# Editing a minibinder against a DUF2383 domain-containing protein

A tryptophan flanked by a glutamate and an arginine marked one end of this largely helical site, on a DUF2383 domain-containing protein from a Candidatus Melainabacteria bacterium. The starting design was a 63-residue minibinder with two helices. Nothing was measured here, and every structure and outcome came from a prediction.

Target: MNSEAVEDLNALLKGELSAVETYHQALPKVESKEIASVLSDCLASHELRVNKLRDAIEQYGGTPESDSGIWGSWAKVLSGGATAFGDDATVAALEQEEDAHSSDYEWRLVKMHGEHRDLVKNELMPEQQRYRSMLSNLLNAETNGKWPPTPVKDKEI

Starting binder: MSEEALRIAERNERMLENMPEFIVDAIERAEGLPNADEFTAALIEAYRAPVEQHEEFLRYVLR

This is the structural model for those sequences.
């Protein structure tokens, strides 16, 4: 068993499990079809990455983690707050989690050594960067480039 | 510390510097809602992971 590889990949897996859980909390509550489509694409990418991480961990002789660990509070953010604020708050909370996950990937890659680094660098991190950017662009479109967005007020006289 | 590690550290620090602004804005939007306290607690707890991991990174690169 390559315990260093298993530890590195499981740390990333916990973050990916959190993302999957968080998107599952968000998607039933999103009203915009355009936003739901983007979030579905993000979820699919995270699910693919979970599977890749599990497979790699088993190949290195380890046992994949089954829970999100310290990352799991992000699902509570979505269940507790984003429903009350509408689609833009949901996207904003997801963008914050994605930004944190991107940072997690970057710093772990710096310290990572060995062949499992190639999986992370070439297959996982590009997906994280792509979908984090996609979500950030969606948030900018929803907020005119600023969070929190200006509330839509009653314009009827 | 390598140039790559320095750039990553600076990016992480900018992200963490922006967290208080996001937290404050989100709490203000939640004010008066029945779940405001639970949302606030969850939001603060959610940022423990990136903070702890940045601290671990700094210990690694500054050793």
């Amino acid at each position: 068993m390559n315990s260093e590889a298993v530890e590195d990949l499981n740390a990333l897996l916990k973050g990916e499990l959190s993302a999957v859980e968080t998107y599952h909390q968000a998607l039933p509550k999103v009203e915009s079809k355009e936003i739901a489509s983007v979030l579905s694409d993000c979820l699919a990418s995270h699910e693919l990455r979970v599977n890749k991480l599990r497979d790699a961990i088993e190949q290195y002789g380890g046992t994949p983690e089954s829970d999100s660990g310290i990352w799991g509070s992000w699902a509570k953010v979505l269940s507790g707050g984003a429903t009350a604020f509408g689609d833009d708050a949901t996207v904003a909370a997801l963008e914050q989690e994605e930004d944190a996950h991107s940072s997690d990937y970057e710093w772990r890659l710096v310290k990572m050594h060995g062949e499992h680094r190639d999986l992370v660098k070439n297959e996982l991190m590009p997906e994280q960067q792509r979908y984090r950017s996609m979500l950030s662009n969606l948030l900018n479109a929803e907020t005119n480039g600023k969070w929190p967005p200006t509330p839509v007020k009653d314009k009827e006289i | 510390m390598s140039e790559e590690a320095l750039r990553i550290a600076e990016r992480n620090e900018r992200m963490l510097e922006n967290m208080p602004e996001f937290i404050v804005d989100a709490i203000e939007r939640a004010e008066g809602l029945p779940n405001a306290d639970e949302f606030t607690a969850a939001l603060i707890e959610a940022y423990r992971a990136p903070v702890e991991q940045h601290e671990e990174f700094l210990r690694y690169v500054l050793r």

That tryptophan, the target's W107, met both binder helices. Helix 1 continued past the target's S103 and Q96 to F85, and helix 2 returned along V77, W74 and W71. All edits were to the binder, and each design was compared with the template, meaning the best design so far.

## F39L + L43R

This pair ranked lower than the starting template. In helix 2, F39 had rested against the target's V77, G80, G81 and F85, with L43 also on V77. The variant could not be placed reliably. Shrinking the ring or bringing a charge to this nonpolar patch could each have been responsible.

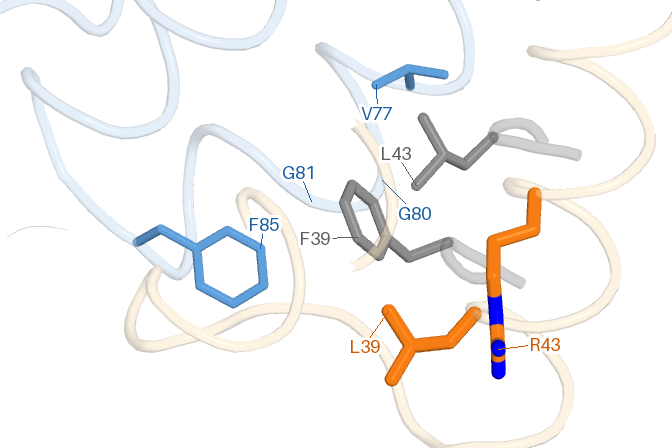
F39L + L43R laid onto the earlier pose near target V77, G80, G81 and F85, with old side chains gray, new ones orange and target residues blue. Throughout, dashed lines are the polar contacts of just the one model drawn; the description keeps to bonds found in a majority of the models.

## F39T

The predicted effect of F39T alone was negative, and the binding mode became uncertain. Glycines have no side chain, so the target's G80 and G81 left room for a ring to lie against the helix. A short, partly polar threonine probably could not cover that surface.

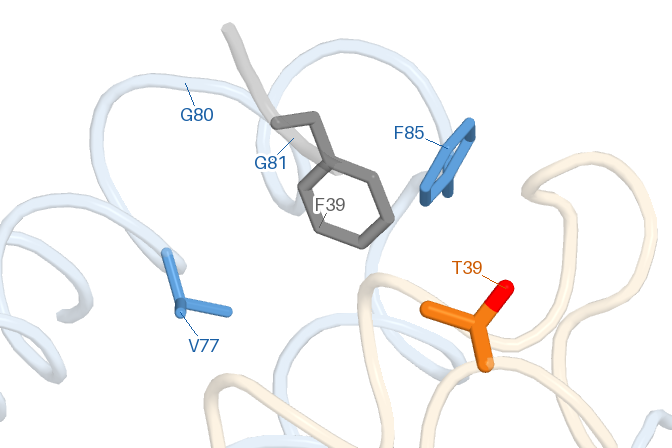
F39T laid onto the earlier pose, with target V77, G80, G81 and F85.

## R29F + Q53E

Together these edits were computed to be unfavorable. R29 in helix 1 had touched the target's F85, P148 and P149, while Q53 in helix 2 lay against its W107. No dependable pose emerged. One edit removed a flexible cation and the other put an acid near the target's D104, but their effects could not be separated.

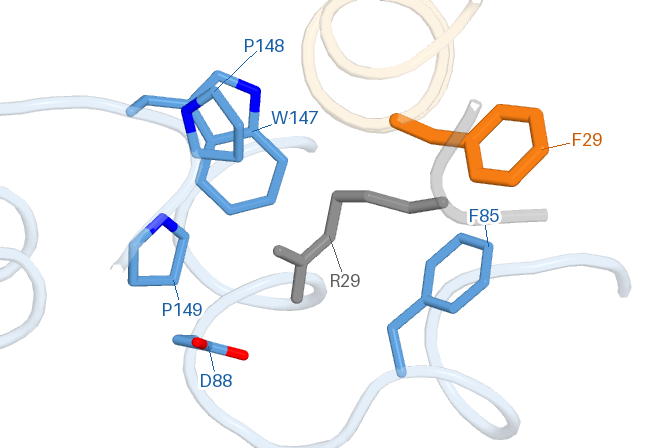
R29F laid onto the earlier pose, with target F85, D88, W147, P148 and P149.

## A46T + E56I

The modelled interface deteriorated with this pair. In helix 2, A46 had sat against the target's S73 and W74, with a backbone hydrogen bond to W74. E56 had touched the target's W107 and formed a salt bridge with K111. The variant's placement was unresolved, so crowding at 46 and loss of the acid at 56 both remained possible causes.

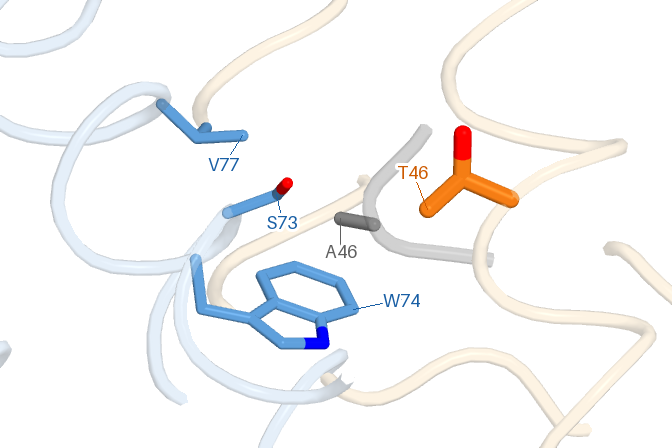
A46T laid onto the earlier pose, with target S73, W74 and V77.

## D25G + A46V

This design ranked lower and had no trustworthy pose. D25 in helix 1 had contacted the target's P148, and glycine may have loosened that helix. Valine, like threonine, branches close to the backbone and may have been too bulky beside the target's W74. Neither edit at 46 was tested alone, however.

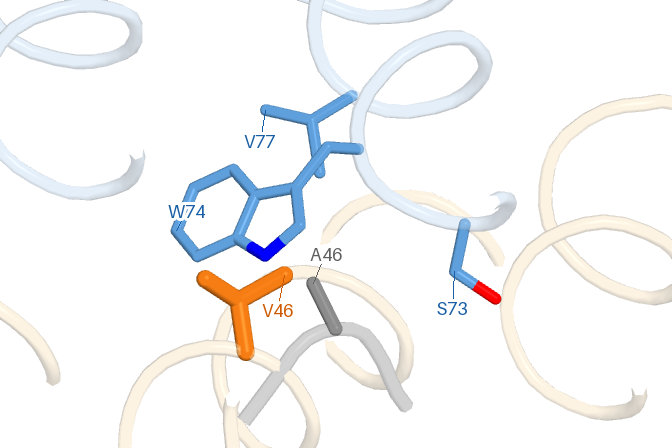
A46V laid onto the earlier pose, with target S73, W74 and V77.

## E45D + Q53T

These helix 2 edits were predicted to be deleterious. E45 had touched the target's S73 and Q53 its W107, but the new contacts could not be established. Both replacements were shorter and less suited to a helix, which offered a plausible explanation without singling out either.

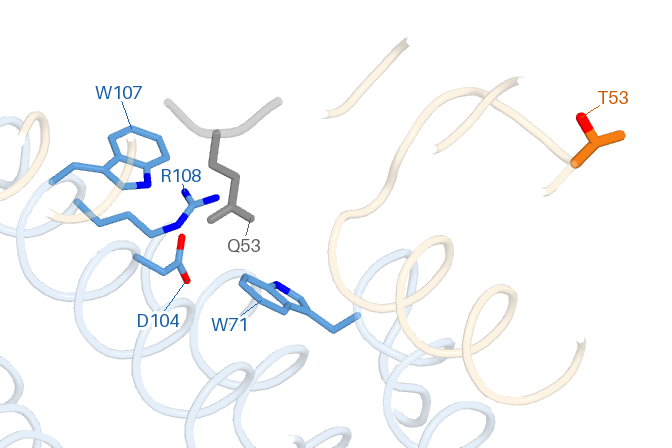
Q53T laid onto the earlier pose, with target W71, D104, W107 and R108.

## A26M + Q53M

The modelled interface improved, and this design became the template. A26 in helix 1 had only grazed the target's F85, whereas M26 lay against F85 and A89. M53 kept the contact with target W107 and added S103 and D104.

Methionine is long, flexible and nonpolar, so it plausibly filled space beside each aromatic ring. The gain belonged to the pair, and it came despite lost contacts from binder R29 to target P149 and from binder F57 to target V110.

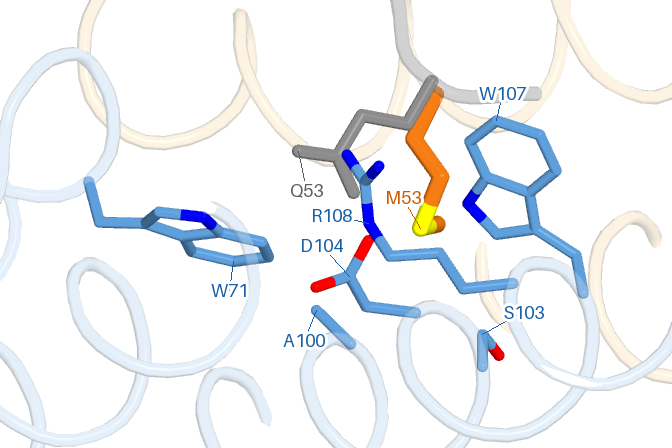
Q53M with target W71, A100, S103, D104, W107 and R108.

## N12Q + E45G

The predicted effect was positive, and both edits were carried forward. Q12 in helix 1 hydrogen-bonded to the target's S103, as N12 had. G45 only brushed the target's I70 and S73, where E45 had made firmer contact with S73. Elsewhere, binder M19 gained contact with target W74, while binder Y47 lost both W74 and its hydrogen bond to Q96. This comparison could not show which edit mattered.

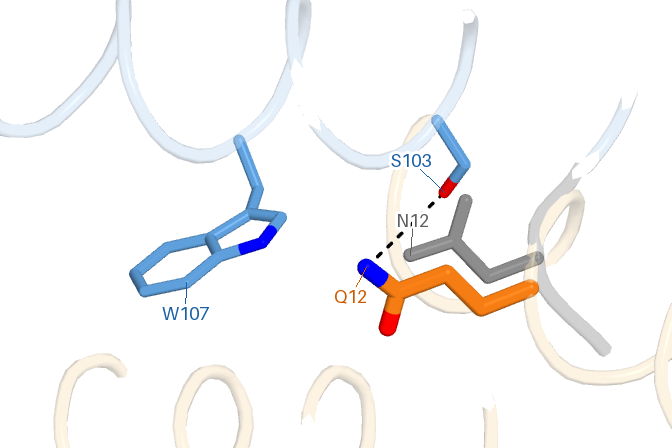
N12Q with target S103 and W107.

## A36R

A36R was predicted to be neutral and was not kept. Neither alanine nor arginine at this helix 2 position made a lasting contact with the target, which probably explained the tolerance. Nearby contacts shifted, with binder L33 moving from the target's F85 to A84.

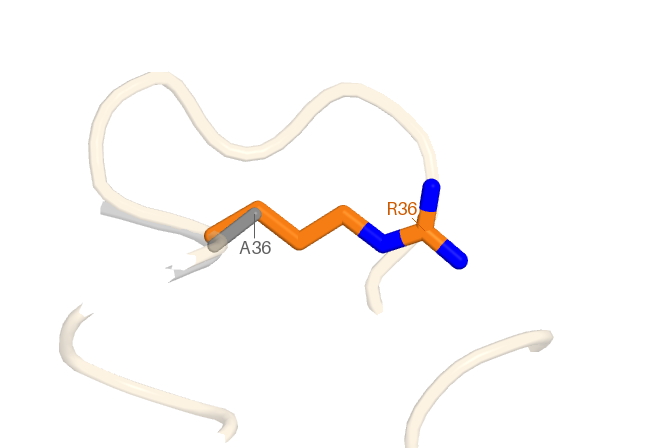
A36R, with no target residue close enough to be drawn.

## R29Q

This edit was computed to be unfavorable. In the current template, R29 lay against the target's F85 and formed a salt bridge with D88. Glutamine kept the ring contact but lost the salt bridge, suggesting that the positive charge was useful here.

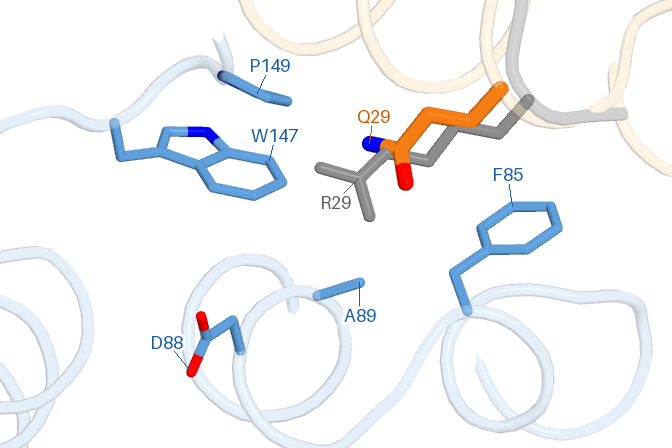
R29Q with target F85, D88, A89, W147 and P149.

## A42R

A42R ranked about level with the template, which stayed unchanged. A42 in helix 2 had touched the target's K76 and V77. Arginine kept K76 and added hydrogen bonds to its backbone and to S79, but gave up V77, while binder F39 lost target G80. The polar gains may simply have offset the lost packing.

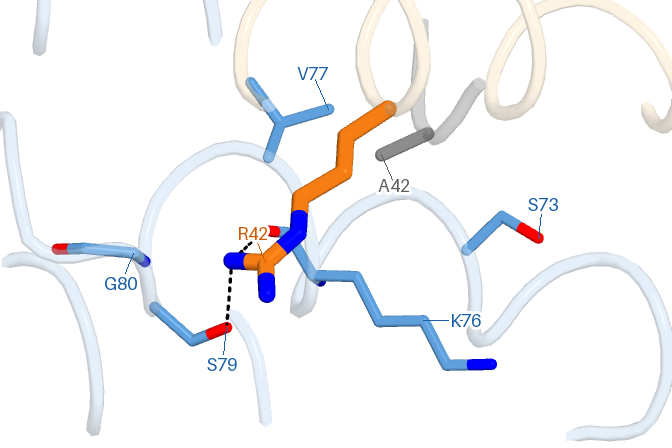
A42R with target S73, K76, V77, S79 and G80.

## F22P

The modelled interface deteriorated with F22P. The phenylalanine in helix 1 had covered the target's A92, A93, Q96 and W147, whereas proline made only a glancing contact with Q96. Binder R29 also lost the target's F85 and D88, and binder F39 lost V77. Removing the ring and distorting the helix probably both contributed.

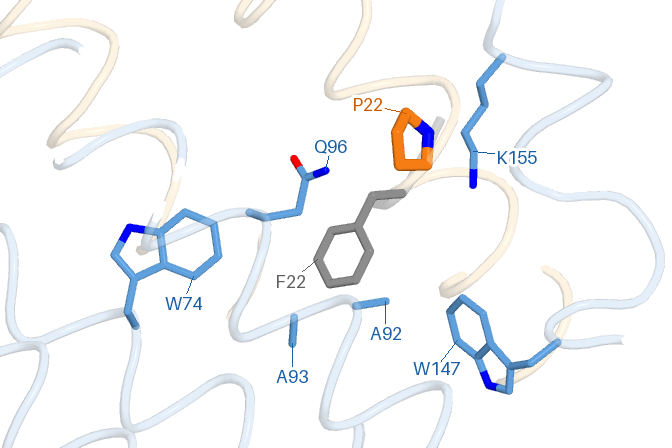
F22P with target W74, A92, A93, Q96, W147 and K155.

## Q12N

Restoring asparagine ranked lower, which showed that glutamine was preferred in this template. Both residues hydrogen-bonded to the target's S103, so that bond did not explain the difference. Binder M19 lost target W74, but it had also done so in neutral designs. Glutamine's longer reach or greater helix propensity may have helped.

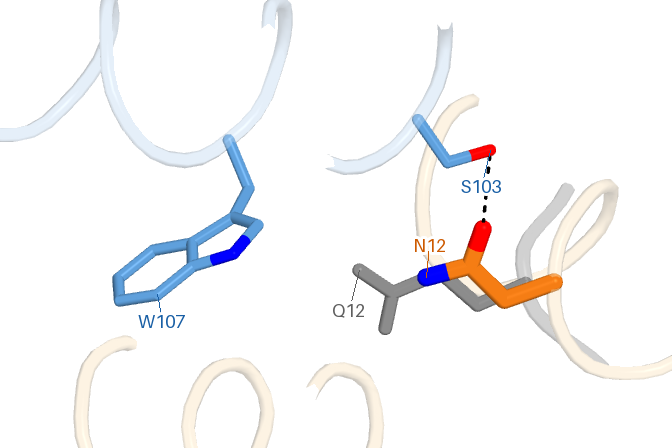
Q12N with target S103 and W107.

## F39S

F39S was predicted to be strongly deleterious, and the binder could no longer be positioned with confidence. Serine offered little to replace the ring across the target's V77, G80, G81 and F85. Together with F39T, this suggested that the patch needed a large nonpolar side chain.

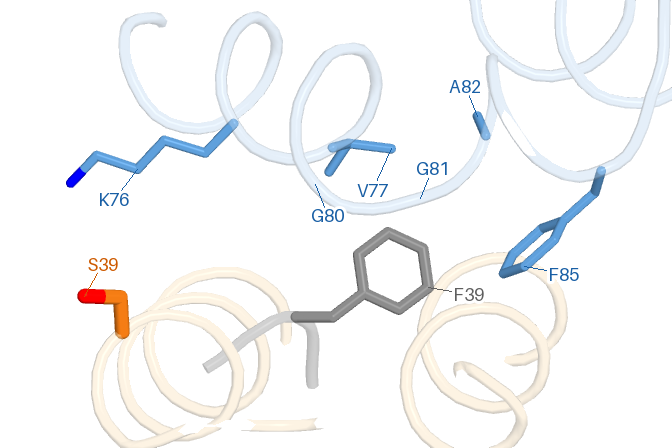
F39S laid onto the earlier pose, with target K76, V77, G80, G81, A82 and F85.

## A49K

The predicted effect of A49K was negative. Like alanine, lysine at this helix 2 position touched the target's I70 and W71, but it also brought a positive charge near the target's R108. Repulsion was a plausible cause, as was the extra bulk.

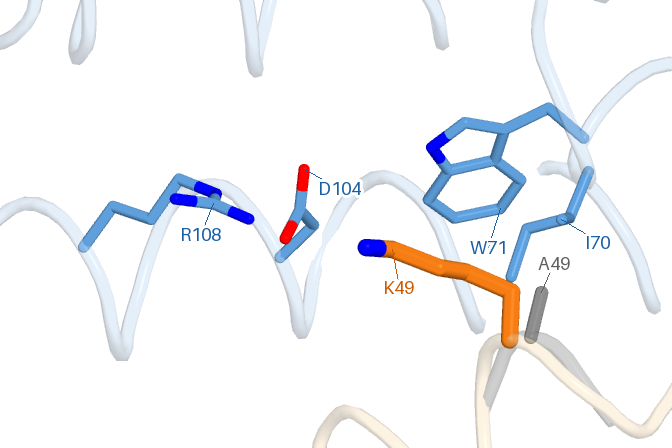
A49K with target I70, W71, D104 and R108.

## R11K + D25V

These helix 1 edits were computed to make little difference and were not retained. K11 preserved the salt bridge that R11 had made with the target's E106. V25 settled against the target's W147 and P149, which D25 had only skimmed, yet that closer packing brought the pair no net gain.

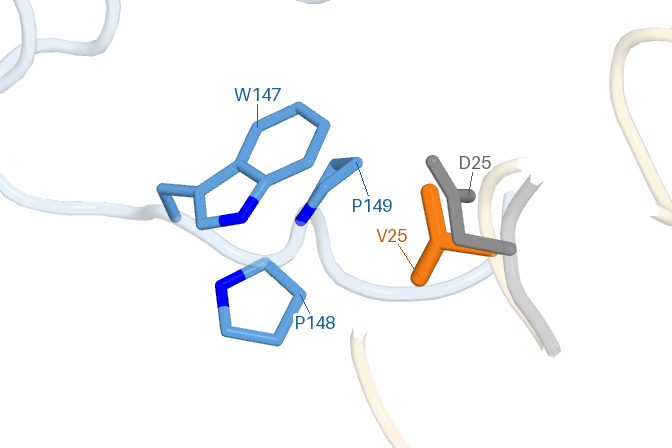
D25V with target W147, P148 and P149.

## E21D + A49F

This pair ranked lower than the template. In helix 1, D21 contacted the target's P149, where E21 had just grazed P148. F49 kept the target's I70 and W71 and added D104. The added contacts did not explain the decline. Taken with A49K, the result hinted that 49 preferred a small residue, although E21D may have contributed.

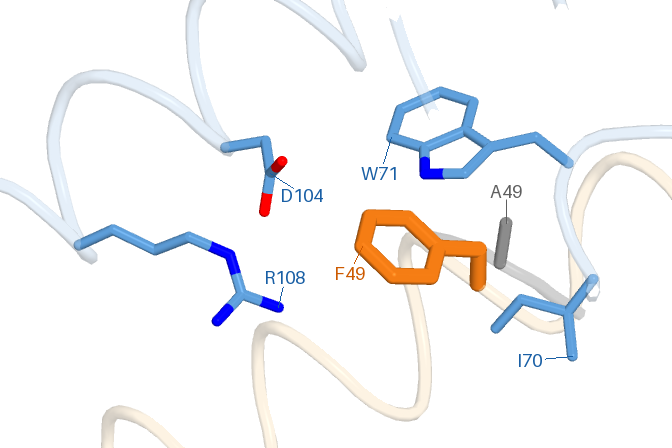
A49F with target I70, W71, D104 and R108.

## P50V

P50V was predicted to be strongly beneficial and was kept. P50 in helix 2 had rested against the target's A100, whereas valine only lightly touched W71, W74 and A100. Elsewhere, binder R11 gained a salt bridge with target D99, R29 reached target A89, and L33 shifted from target F85 to A84.

Valine's own contacts hardly accounted for so large a gain. Proline lacks the backbone NH needed for a helical hydrogen bond, so replacing it may have let helix 2 sit better along the site.

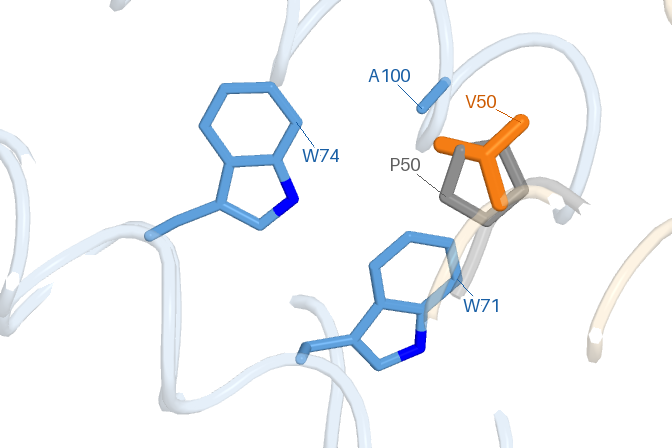
P50V with target W71, W74 and A100.

## The resulting binder

The best design carried N12Q + A26M + E45G + P50V + Q53M. It ranked far higher than the start, and its interface was predicted with confidence.

Final binder: MSEEALRIAERQERMLENMPEFIVDMIERAEGLPNADEFTAALIGAYRAVVEMHEEFLRYVLR

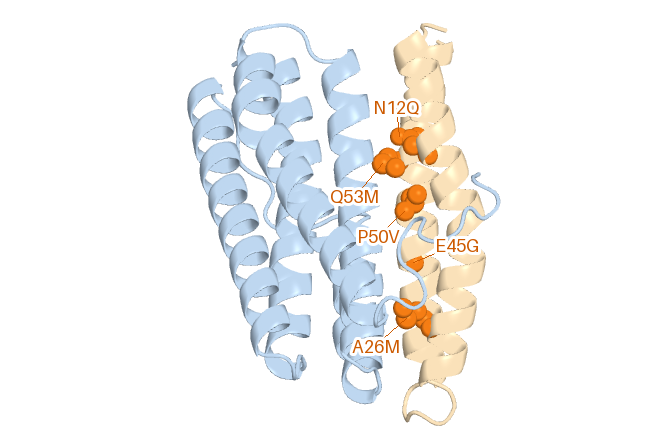
The whole final complex, with the target pale blue, the binder pale orange and side chains that differ from the start as orange spheres.

## What this target wants from a binder

The predictions favored large nonpolar side chains along the target's helices. The clearest cases were binder F39 over the target's V77, G80, G81 and F85, and binder F22 over its A92, A93 and Q96. Methionines at 26 and 53 were favored as a pair, beside target F85 and W107. Binder I8, F57 and Y60 also lay against W107, although they were never edited.

Among polar residues, the models preferred glutamine to asparagine at 12, facing target S103, and arginine to glutamine at 29, facing target D88. Binder R11 paired with the target's D99 and E106, and binder E56 with its R108. Arginine was tolerated at 36 and 42 without benefit.

The predictions argued against small polar residues at 39, proline at 22 or 50, and lysine at 49 near target R108. More tentatively, they favored keeping alanine at both 46 and 49, where helix 2 ran close to the target's W74 and W71.